# Mutating a nanobody against a DUF3127 domain-containing protein

The target, a DUF3127 domain-containing protein: MEIKGRISWVGEIQETGKENRVSFEVTELEGTYPNSLVLDIYGNEKVENFFKFNMIEDEVSVEYNSRVFTTADGRKFNNLSSWKITK

The starting nanobody, numbered sequentially along its chain: QVQLQESGGGLVMTGGSLRLSCAVSGRISNNYMMAWFRQAPGKEREFVSGMFLAFGSTYSADSVKDRFTISRDKTKNTVYLQMNSLKPEDTAVYYCAAVDLSSGLRVGAVRAVDYWGQGTQVTVSS

Modelled complex:
């Protein structure tokens, strides 16, 4: 799956046991109410590369996978994992 | 607020070594990268080496990556730059810097720096 837009927000680094994660938002450039997604990056090297090469307001194409995360109490969340960011 | 104070600069011969220190006062969260930048006379300030505090991993500019090493002593709240095999081209004012990663700015850029030290002069003579 792919979203094209600007990086509109960058979250704080979160620890998930053995690896780190960061979230970022991409907002599409067109429309009165542009679509947006929050996407996650997992892994220390990928997180480092994100900060080295990207910043807020960069126009990007992001390829991602979607998986459902289910909590211990049975709630379900869409987890969108970024695997490729291009400009 | 965060204050950064560099020390350890000076005059050294080509091929020599020097260790810079950056004393950090105040609290710095794991959402920061600690870094060293340098500015040679007549040049723009450039990235030298950085450490992601959350990961402990480091990276350095290509021109120095086999000669310079950034490290941290958490107990002293101090960041170091070990400079080996120094060359005249390394002559510059060296600045300690703190980058808030949640700002969303690119970490190797001068604009990404939230806090600067005052700088310490390193001079490498022939």
């Amino acid at each position: 799956m792919e979203i094209k837009g600007r990086i509109s927000w960058v979250g704080e680094i979160q620890e998930t046991g053995k690896e780190n994660r960061v979230s970022f938002e991409v907002t599409e450039l067109e429309g009165t109410y542009p679509n947006s997604l929050v996407l996650d990056i997992y892994g220390n090297e990928k997180v480092e590369n994100f900060f080295k090469f990207n910043m807020i307001e960069d126009e990007v194409s992001v390829e991602y996978n979607s998986r459902v995360f289910t909590t211990a109490d049975g709630r379900k969340f869409n987890n969108l994992s970024s695997w490729k960011i291009t400009k | 607020q965060v204050q950064l104070q560099e020390s350890g600069g000076g005059l050294v011969m080509t091929g020599g070594s020097l260790r810079l220190s950056c004393a950090v006062s105040g609290r710095i969260s794991n959402n920061y990268m600690m870094a060293w930048f340098r500015q040679a006379p007549g040049k723009e300030r450039e990235f030298v080496s950085g450490m992601f505090l959350a990961f402990g991993s480091t990276y350095s500019a290509d021109s120095v990556k086999d000669r310079f090493t950034i490290s941290r002593d958490k107990t002293k709240n101090t960041v170091y730059l070990q400079m080996n095999s120094l060359k005249p081209e390394d002559t510059a004012v060296y600045y300690c810097a703190a980058v808030d990663l949640s700002s969303g700015l690119r970490v190797g850029a001068v604009r990404a720096v939230d806090y600067w030290g005052q700088g310490t002069q390193v001079t490498v003579s022939s």

All structures and mutation effects here come from computational prediction rather than measurement.

## 1. Ser57Gly

Problem: Binder Ser57, in CDR2, hydrogen-bonds to target Glu48. Is Ser57Gly predicted to make a weaker or stronger partner?

Solution: Apparently neither, so serine stays. Glycine only grazes Glu48, suggesting that the hydrogen bond contributes little.

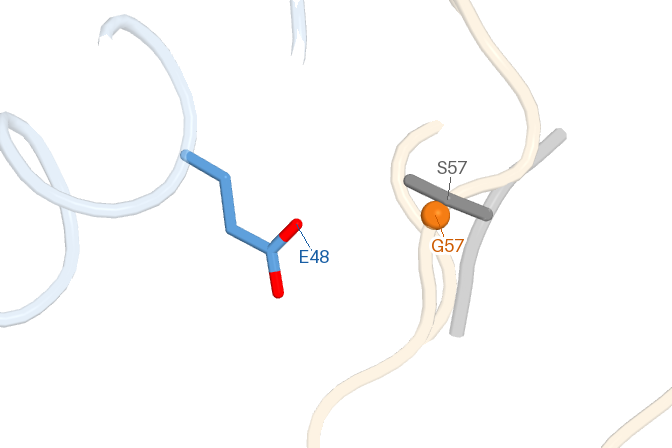
Ser57Gly beside target Glu48, with the old side chain gray, the new residue orange and the target blue. These views use one predicted model apiece and draw its polar contacts as dashes; only those that persist from model to model count as bonds in the text.

## 2. Asn31Leu + Gly104Phe + Arg106Phe

Problem: Binder Asn31 (CDR1) hydrogen-bonds to target Glu12 and Ile13. In CDR3, Gly104 makes a backbone hydrogen bond with target Ile56, and Arg106 a salt bridge with target Asp58. True or false: this variant is predicted to bind less tightly than the start.

Solution: True, far less. No reliable complex emerges. Lost polar contacts or added bulk could be responsible.

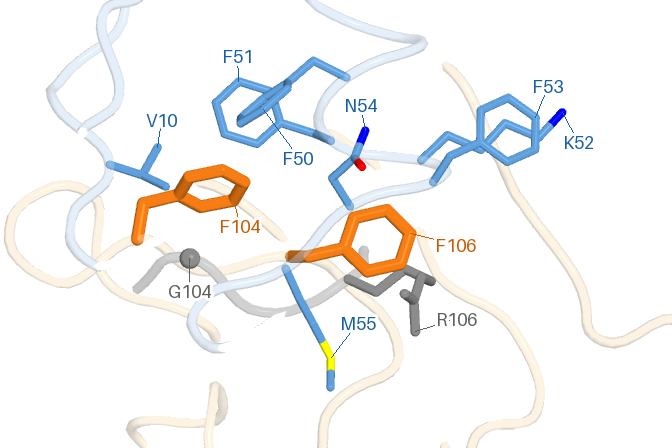
Arg106Phe + Gly104Phe near target Val10 and Phe50 through Met55.

## 3. Asn31Val + Phe52Tyr + Tyr59Ile

Problem: Binder Asn31 meets target Glu12 and Ile13. In CDR2, Phe52 rests against target Glu48 and Phe51, and Tyr59 against target Lys52. Are these mutations predicted to strengthen or weaken binding?

Solution: To weaken it greatly. The binder's placement becomes uncertain, and no single mutation can be blamed.

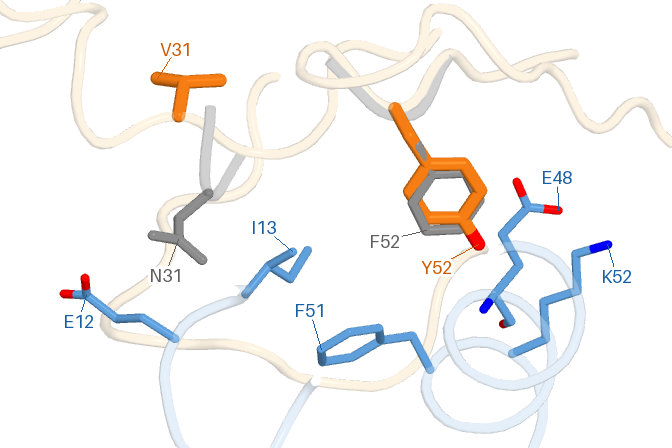
Phe52Tyr + Asn31Val overlaid on the earlier pose, near target Glu12, Ile13, Glu48 and Phe51.

## 4. Phe52His + Ser57Thr + Val107Ile

Problem: Binder Phe52 and Ser57 contact target Glu48, while Val107 (CDR3) lies against target Phe51 and Lys52. Is this variant a weaker or stronger predicted partner?

Solution: Much weaker, it appears, with no dependable binding geometry. The fit against this target helix may tolerate little reshaping.

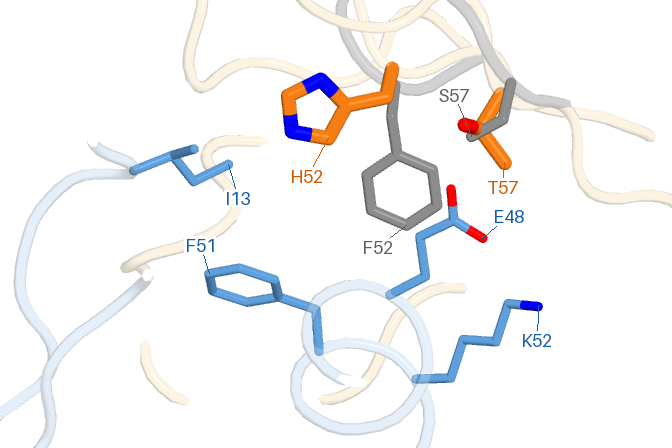
Phe52His + Ser57Thr overlaid on the earlier pose, near target Ile13, Glu48, Phe51 and Lys52.

## 5. Ser102Val

Problem: Binder Ser102, in CDR3, sits against target Glu12. True or false: Ser102Val is expected to bind less tightly than the best design so far.

Solution: True. The new contacts are uncertain, but a branched side chain may be too bulky here.

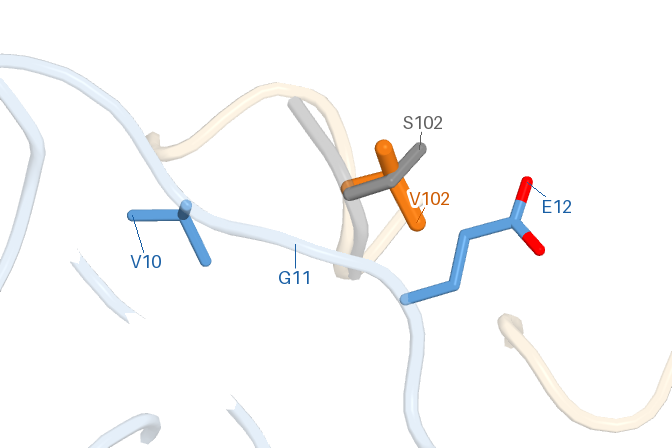
Ser102Val beside target Val10, Gly11 and Glu12.

## 6. Phe55Gln + Tyr59Lys

Problem: Binder Phe55 (CDR2) nestles among target Ile13, Asn20, Asn44, Val47 and Glu48, while Tyr59 touches target Lys52. Does this pair strengthen or weaken predicted binding?

Solution: It weakens it sharply, leaving no trustworthy pose. Both aromatic rings give way to flexible polar chains, probably sacrificing nonpolar packing.

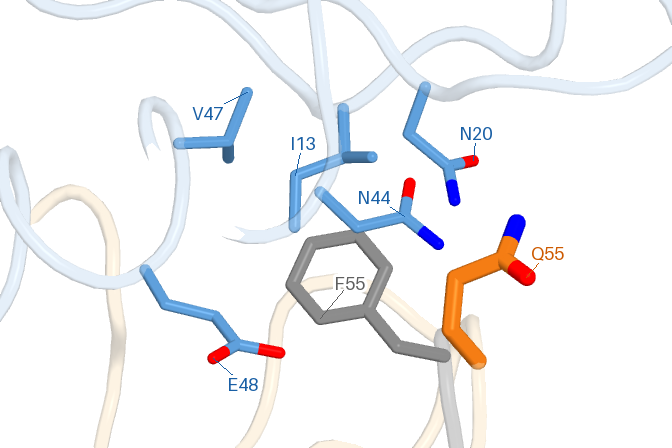
Phe55Gln overlaid on the earlier pose, among target Ile13, Asn20, Asn44, Val47 and Glu48.

## 7. Gly104Thr

Problem: Binder Gly104 pairs backbone to backbone with target Ile56. Is Gly104Thr modelled as a weaker or stronger partner?

Solution: Weaker, and its placement is unclear. Having no side chain may be what lets glycine approach so closely.

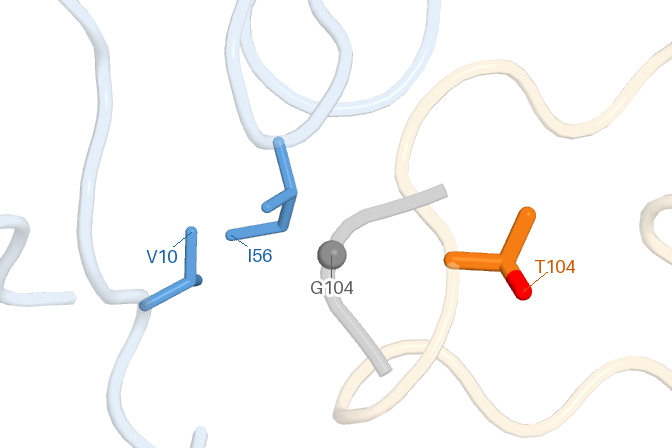
Gly104Thr beside target Val10 and Ile56.

## 8. Tyr59Lys

Problem: Binder Tyr59 leans on target Lys52. True or false: Tyr59Lys alone loosens predicted binding.

Solution: True, though less than in design 6, implying that Phe55Gln also hurt there. The pose is unreliable, but lysine plausibly loses the ring's packing and repels Lys52.

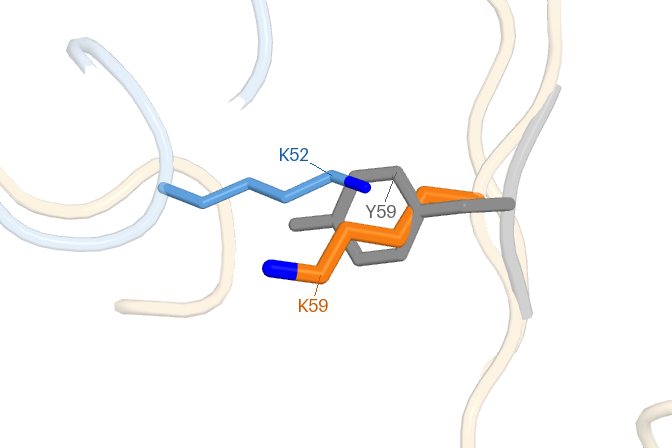
Tyr59Lys overlaid on the earlier pose, beside target Lys52.

## 9. Tyr59Phe + Arg106Tyr

Problem: Binder Tyr59 touches target Lys52. Binder Arg106 lies along target Lys52, Phe53 and Met55, pairing with Asp58 but approaching the like-charged Lys87. Are these mutations predicted to strengthen or weaken binding?

Solution: Neither, so the start remains best. Binder Phe59 still meets Lys52, suggesting that the hydroxyl is dispensable. Binder Tyr106 contacts target Phe53, Asn54 and Met55 and hydrogen-bonds to Asp58 and Lys87, perhaps offsetting the lost salt bridge.

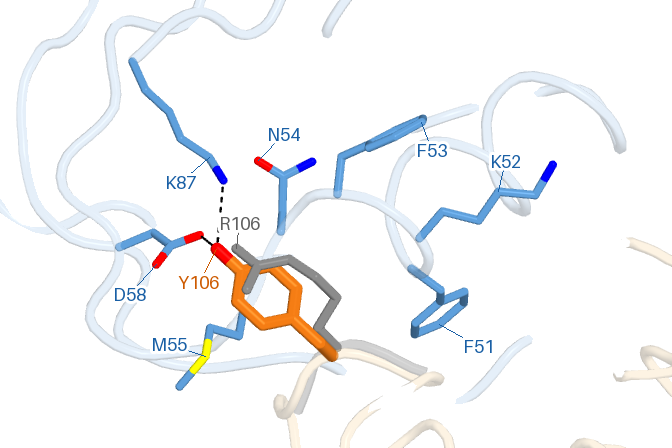
Arg106Tyr near target Phe51 through Met55, Asp58 and Lys87.

## 10. Asn30Arg + Asn31Trp + Ser57Asn

Problem: Binder Asn30 (CDR1) brushes target Ile13 and Glu15, while Asn31 and Ser57 hydrogen-bond to target Glu12 and Glu48, respectively. Is this variant a weaker or stronger predicted partner?

Solution: Far weaker, with no credible pose. Tryptophan may fit poorly where asparagine bonded, although its effect is not isolated.

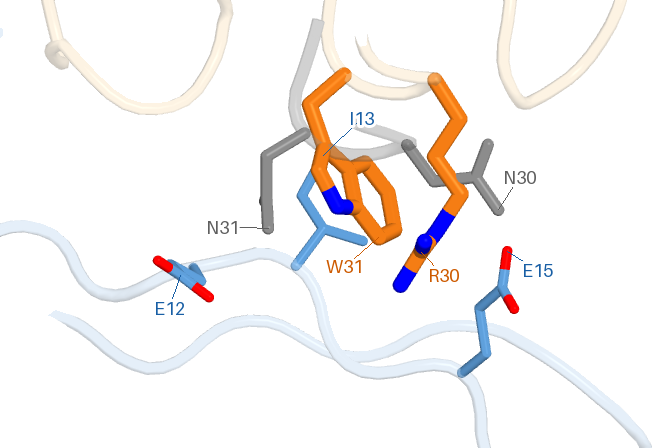
Asn31Trp + Asn30Arg near target Glu12, Ile13 and Glu15.

## 11. Phe55Ile + Val99Ile

Problem: Binder Phe55 contacts target Ile13, Asn20, Asn44, Val47 and Glu48; Val99 (CDR3) has no consistent target contact. True or false: this variant is predicted to bind less tightly than the best design so far.

Solution: False; predicted binding tightens, and both mutations carry forward. Binder Ile55 keeps those neighbours except Ile13, while Ile99 remains outside the interface. Isoleucine may fit the patch better or support CDR3 internally; the contacts do not settle which.

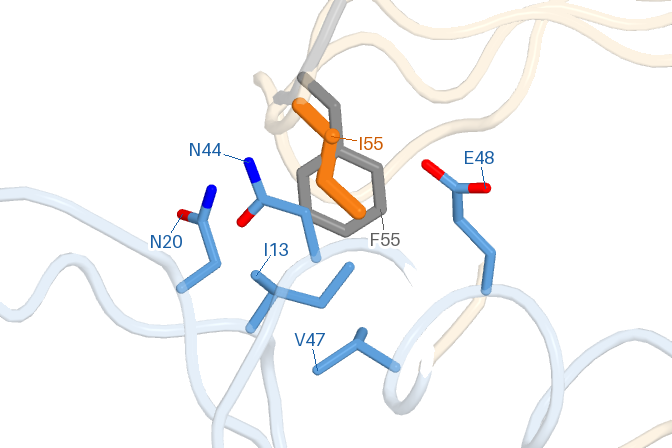
Phe55Ile among target Ile13, Asn20, Asn44, Val47 and Glu48.

## 12. Ser102Ala

Problem: Binder Ser102 now only skims target Val10 and Glu12. Is Ser102Ala predicted to strengthen or weaken binding?

Solution: Neither, so design 11 stays best. Alanine lightly touches Val10, and the serine hydroxyl seems unnecessary.

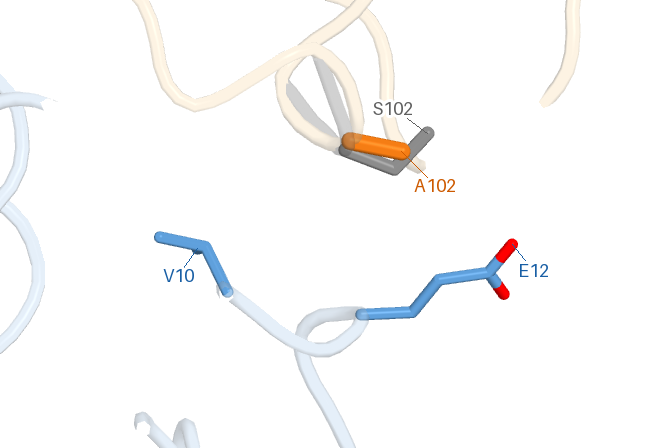
Ser102Ala beside target Val10 and Glu12.

## 13. Phe52Ser

Problem: Binder Phe52 presses against target Glu48 and Phe51. Is Phe52Ser expected to make a weaker or stronger partner?

Solution: Much weaker, with no well-defined complex. Small, polar serine probably cannot replace the ring's broad contact with the helix.

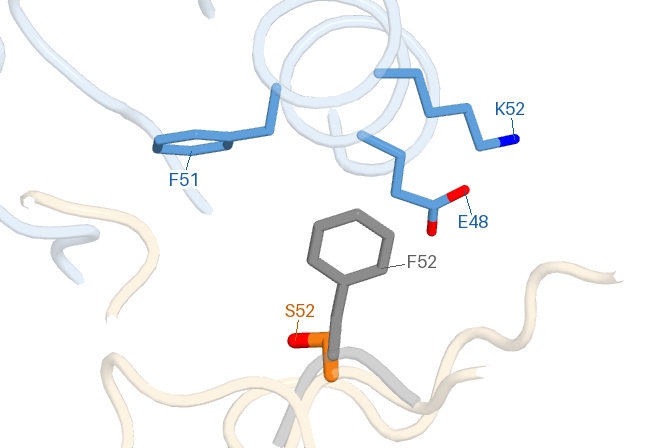
Phe52Ser overlaid on the earlier pose, beside target Glu48, Phe51 and Lys52.

## 14. Asp100Tyr + Ser102Ala + Leu105Gly

Problem: In CDR3, Asp100 has no stable target contact, Ser102 grazes target Val10 and Glu12, and Leu105 brushes target Met55. True or false: this variant is predicted to bind less tightly than design 11.

Solution: False; modelled binding improves, and all three mutations are kept. Binder Tyr100 and Ala102 rest against target Glu12, the tyrosine also hydrogen-bonding to it, while Gly105 skims target Phe51, Asn54 and Met55. Trading an acid for a hydrogen-bond donor plausibly suits the glutamate, though the mutations share the credit.

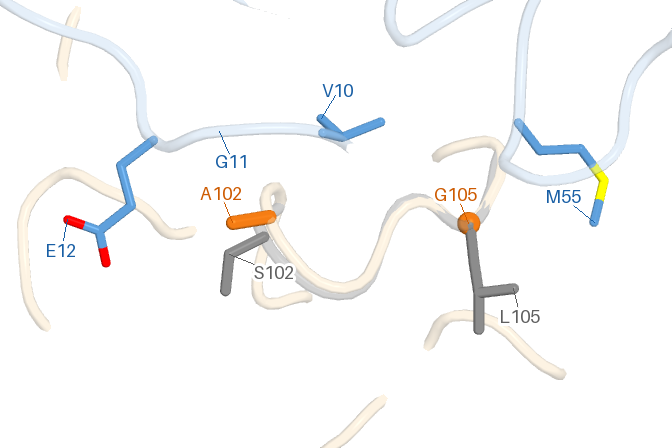
Ser102Ala + Leu105Gly near target Val10, Gly11, Glu12 and Met55.

## 15. Met33Phe

Problem: Binder Met33, in CDR1, makes no lasting target contact. Is Met33Phe predicted to strengthen or weaken binding relative to design 14?

Solution: To strengthen it, so it carries forward. Phe33 also lacks a steady contact, but binder Asn31 now packs against target Ile13. The benefit may be indirect, through loop positioning.

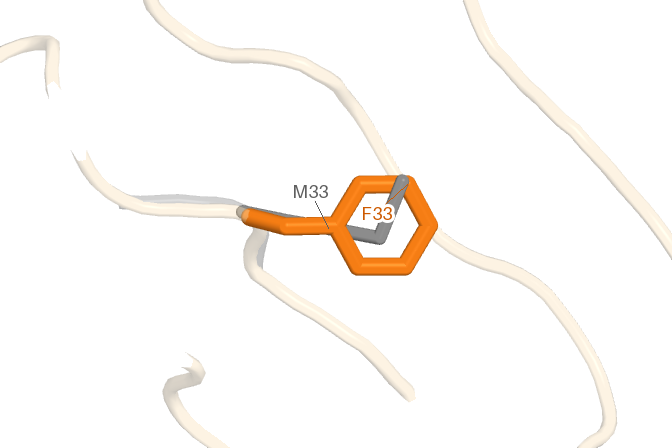
Met33Phe, with no target residue close enough to draw.

## 16. Phe52Gly + Ala102Val + Val107Ala

Problem: Binder Phe52 and Val107 both contact target Phe51 and Lys52, and Ala102 meets target Glu12. Is this variant a weaker or stronger predicted partner than design 15?

Solution: Far weaker, and it cannot be placed reliably. The likely causes echo designs 13 and 5: a missing ring at binder position 52 and branching at 102.

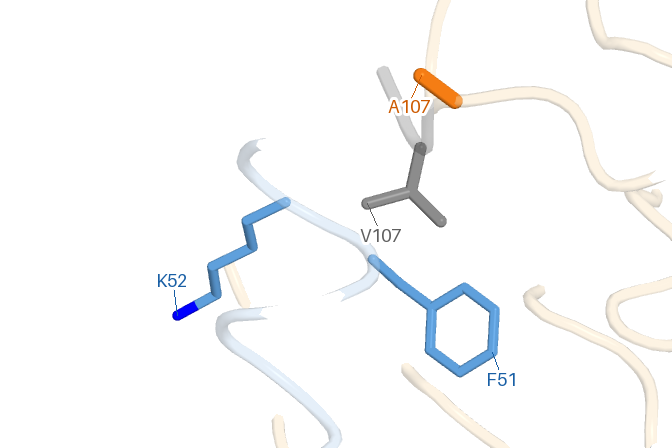
Val107Ala overlaid on the earlier pose, beside target Phe51 and Lys52.

## 17. Tyr100Met + Gly104Asn

Problem: Binder Tyr100 hydrogen-bonds to target Glu12, and Gly104 to the backbone of target Ile56. True or false: this variant is predicted to bind less tightly than the best design so far.

Solution: True, by a wide margin. Both bonds vanish, Met100 finds no steady partner, and Asn104 merely brushes target Met55. Binder Asn31 and Ala102 also lose packing, suggesting that the disturbance spreads.

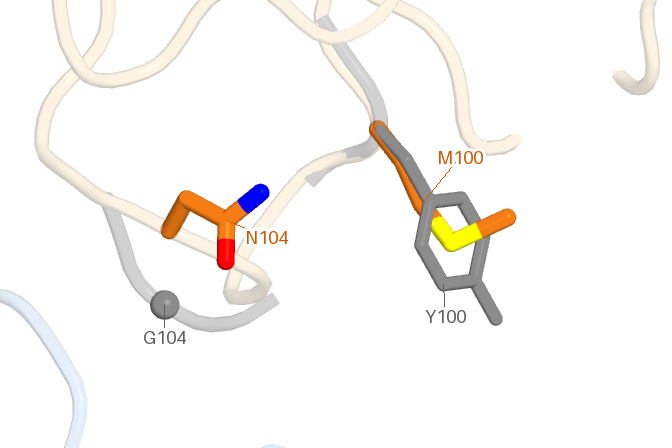
Gly104Asn + Tyr100Met, with the old binder overlaid on the new pose and no target residue near enough to draw.

## 18. Ile55Phe + Tyr100Asp + Gly108Asn

Problem: Binder Ile55 sits among target Asn20, Asn44, Val47 and Glu48, Tyr100 engages target Glu12, and Gly108 (CDR3) has no regular contact. Do these mutations strengthen or weaken predicted binding?

Solution: They weaken it greatly. Binder Phe55 regains target Ile13, but Asn31 stops packing there and Asp100 makes no steady contact. Losing the tyrosine's hold on Glu12 probably contributes.

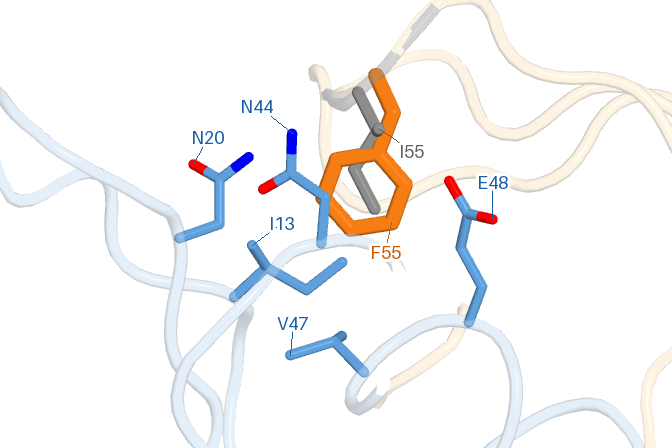
Ile55Phe among target Ile13, Asn20, Asn44, Val47 and Glu48.

## What this target wants

Design 15 is best overall, with far stronger predicted binding than the start. It carries Met33Phe + Phe55Ile + Val99Ile + Asp100Tyr + Ser102Ala + Leu105Gly.

Its sequence: QVQLQESGGGLVMTGGSLRLSCAVSGRISNNYFMAWFRQAPGKEREFVSGMFLAIGSTYSADSVKDRFTISRDKTKNTVYLQMNSLKPEDTAVYYCAAIYLASGGRVGAVRAVDYWGQGTQVTVSS

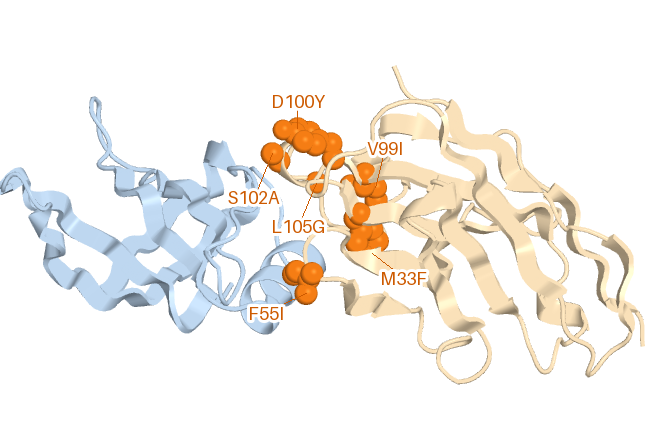
The final complex, with the target pale blue, the binder pale orange and the mutated side chains as orange spheres.

Against the target's helical patch from Asn44 to Lys52, the predictions favor nonpolar packing: phenylalanine at binder position 52, isoleucine at 55 and an aromatic ring at 59. Binder Leu101 and Val107 also cover target Phe51, though neither is tested alone.

Around target Glu12 and Ile13, they favor hydrogen-bonding side chains, binder Asn31 and Tyr100, with a small residue at 102. Glycine at 104 preserves the backbone pairing with target Ile56, and binder Phe33 seems to help indirectly. The evidence for positions 31, 55 and 100 comes only from combined mutations.

The predictions argue against removing the binder's ring at 52, placing glutamine at 55 or lysine at 59, branching at 102, and adding a side chain at 104.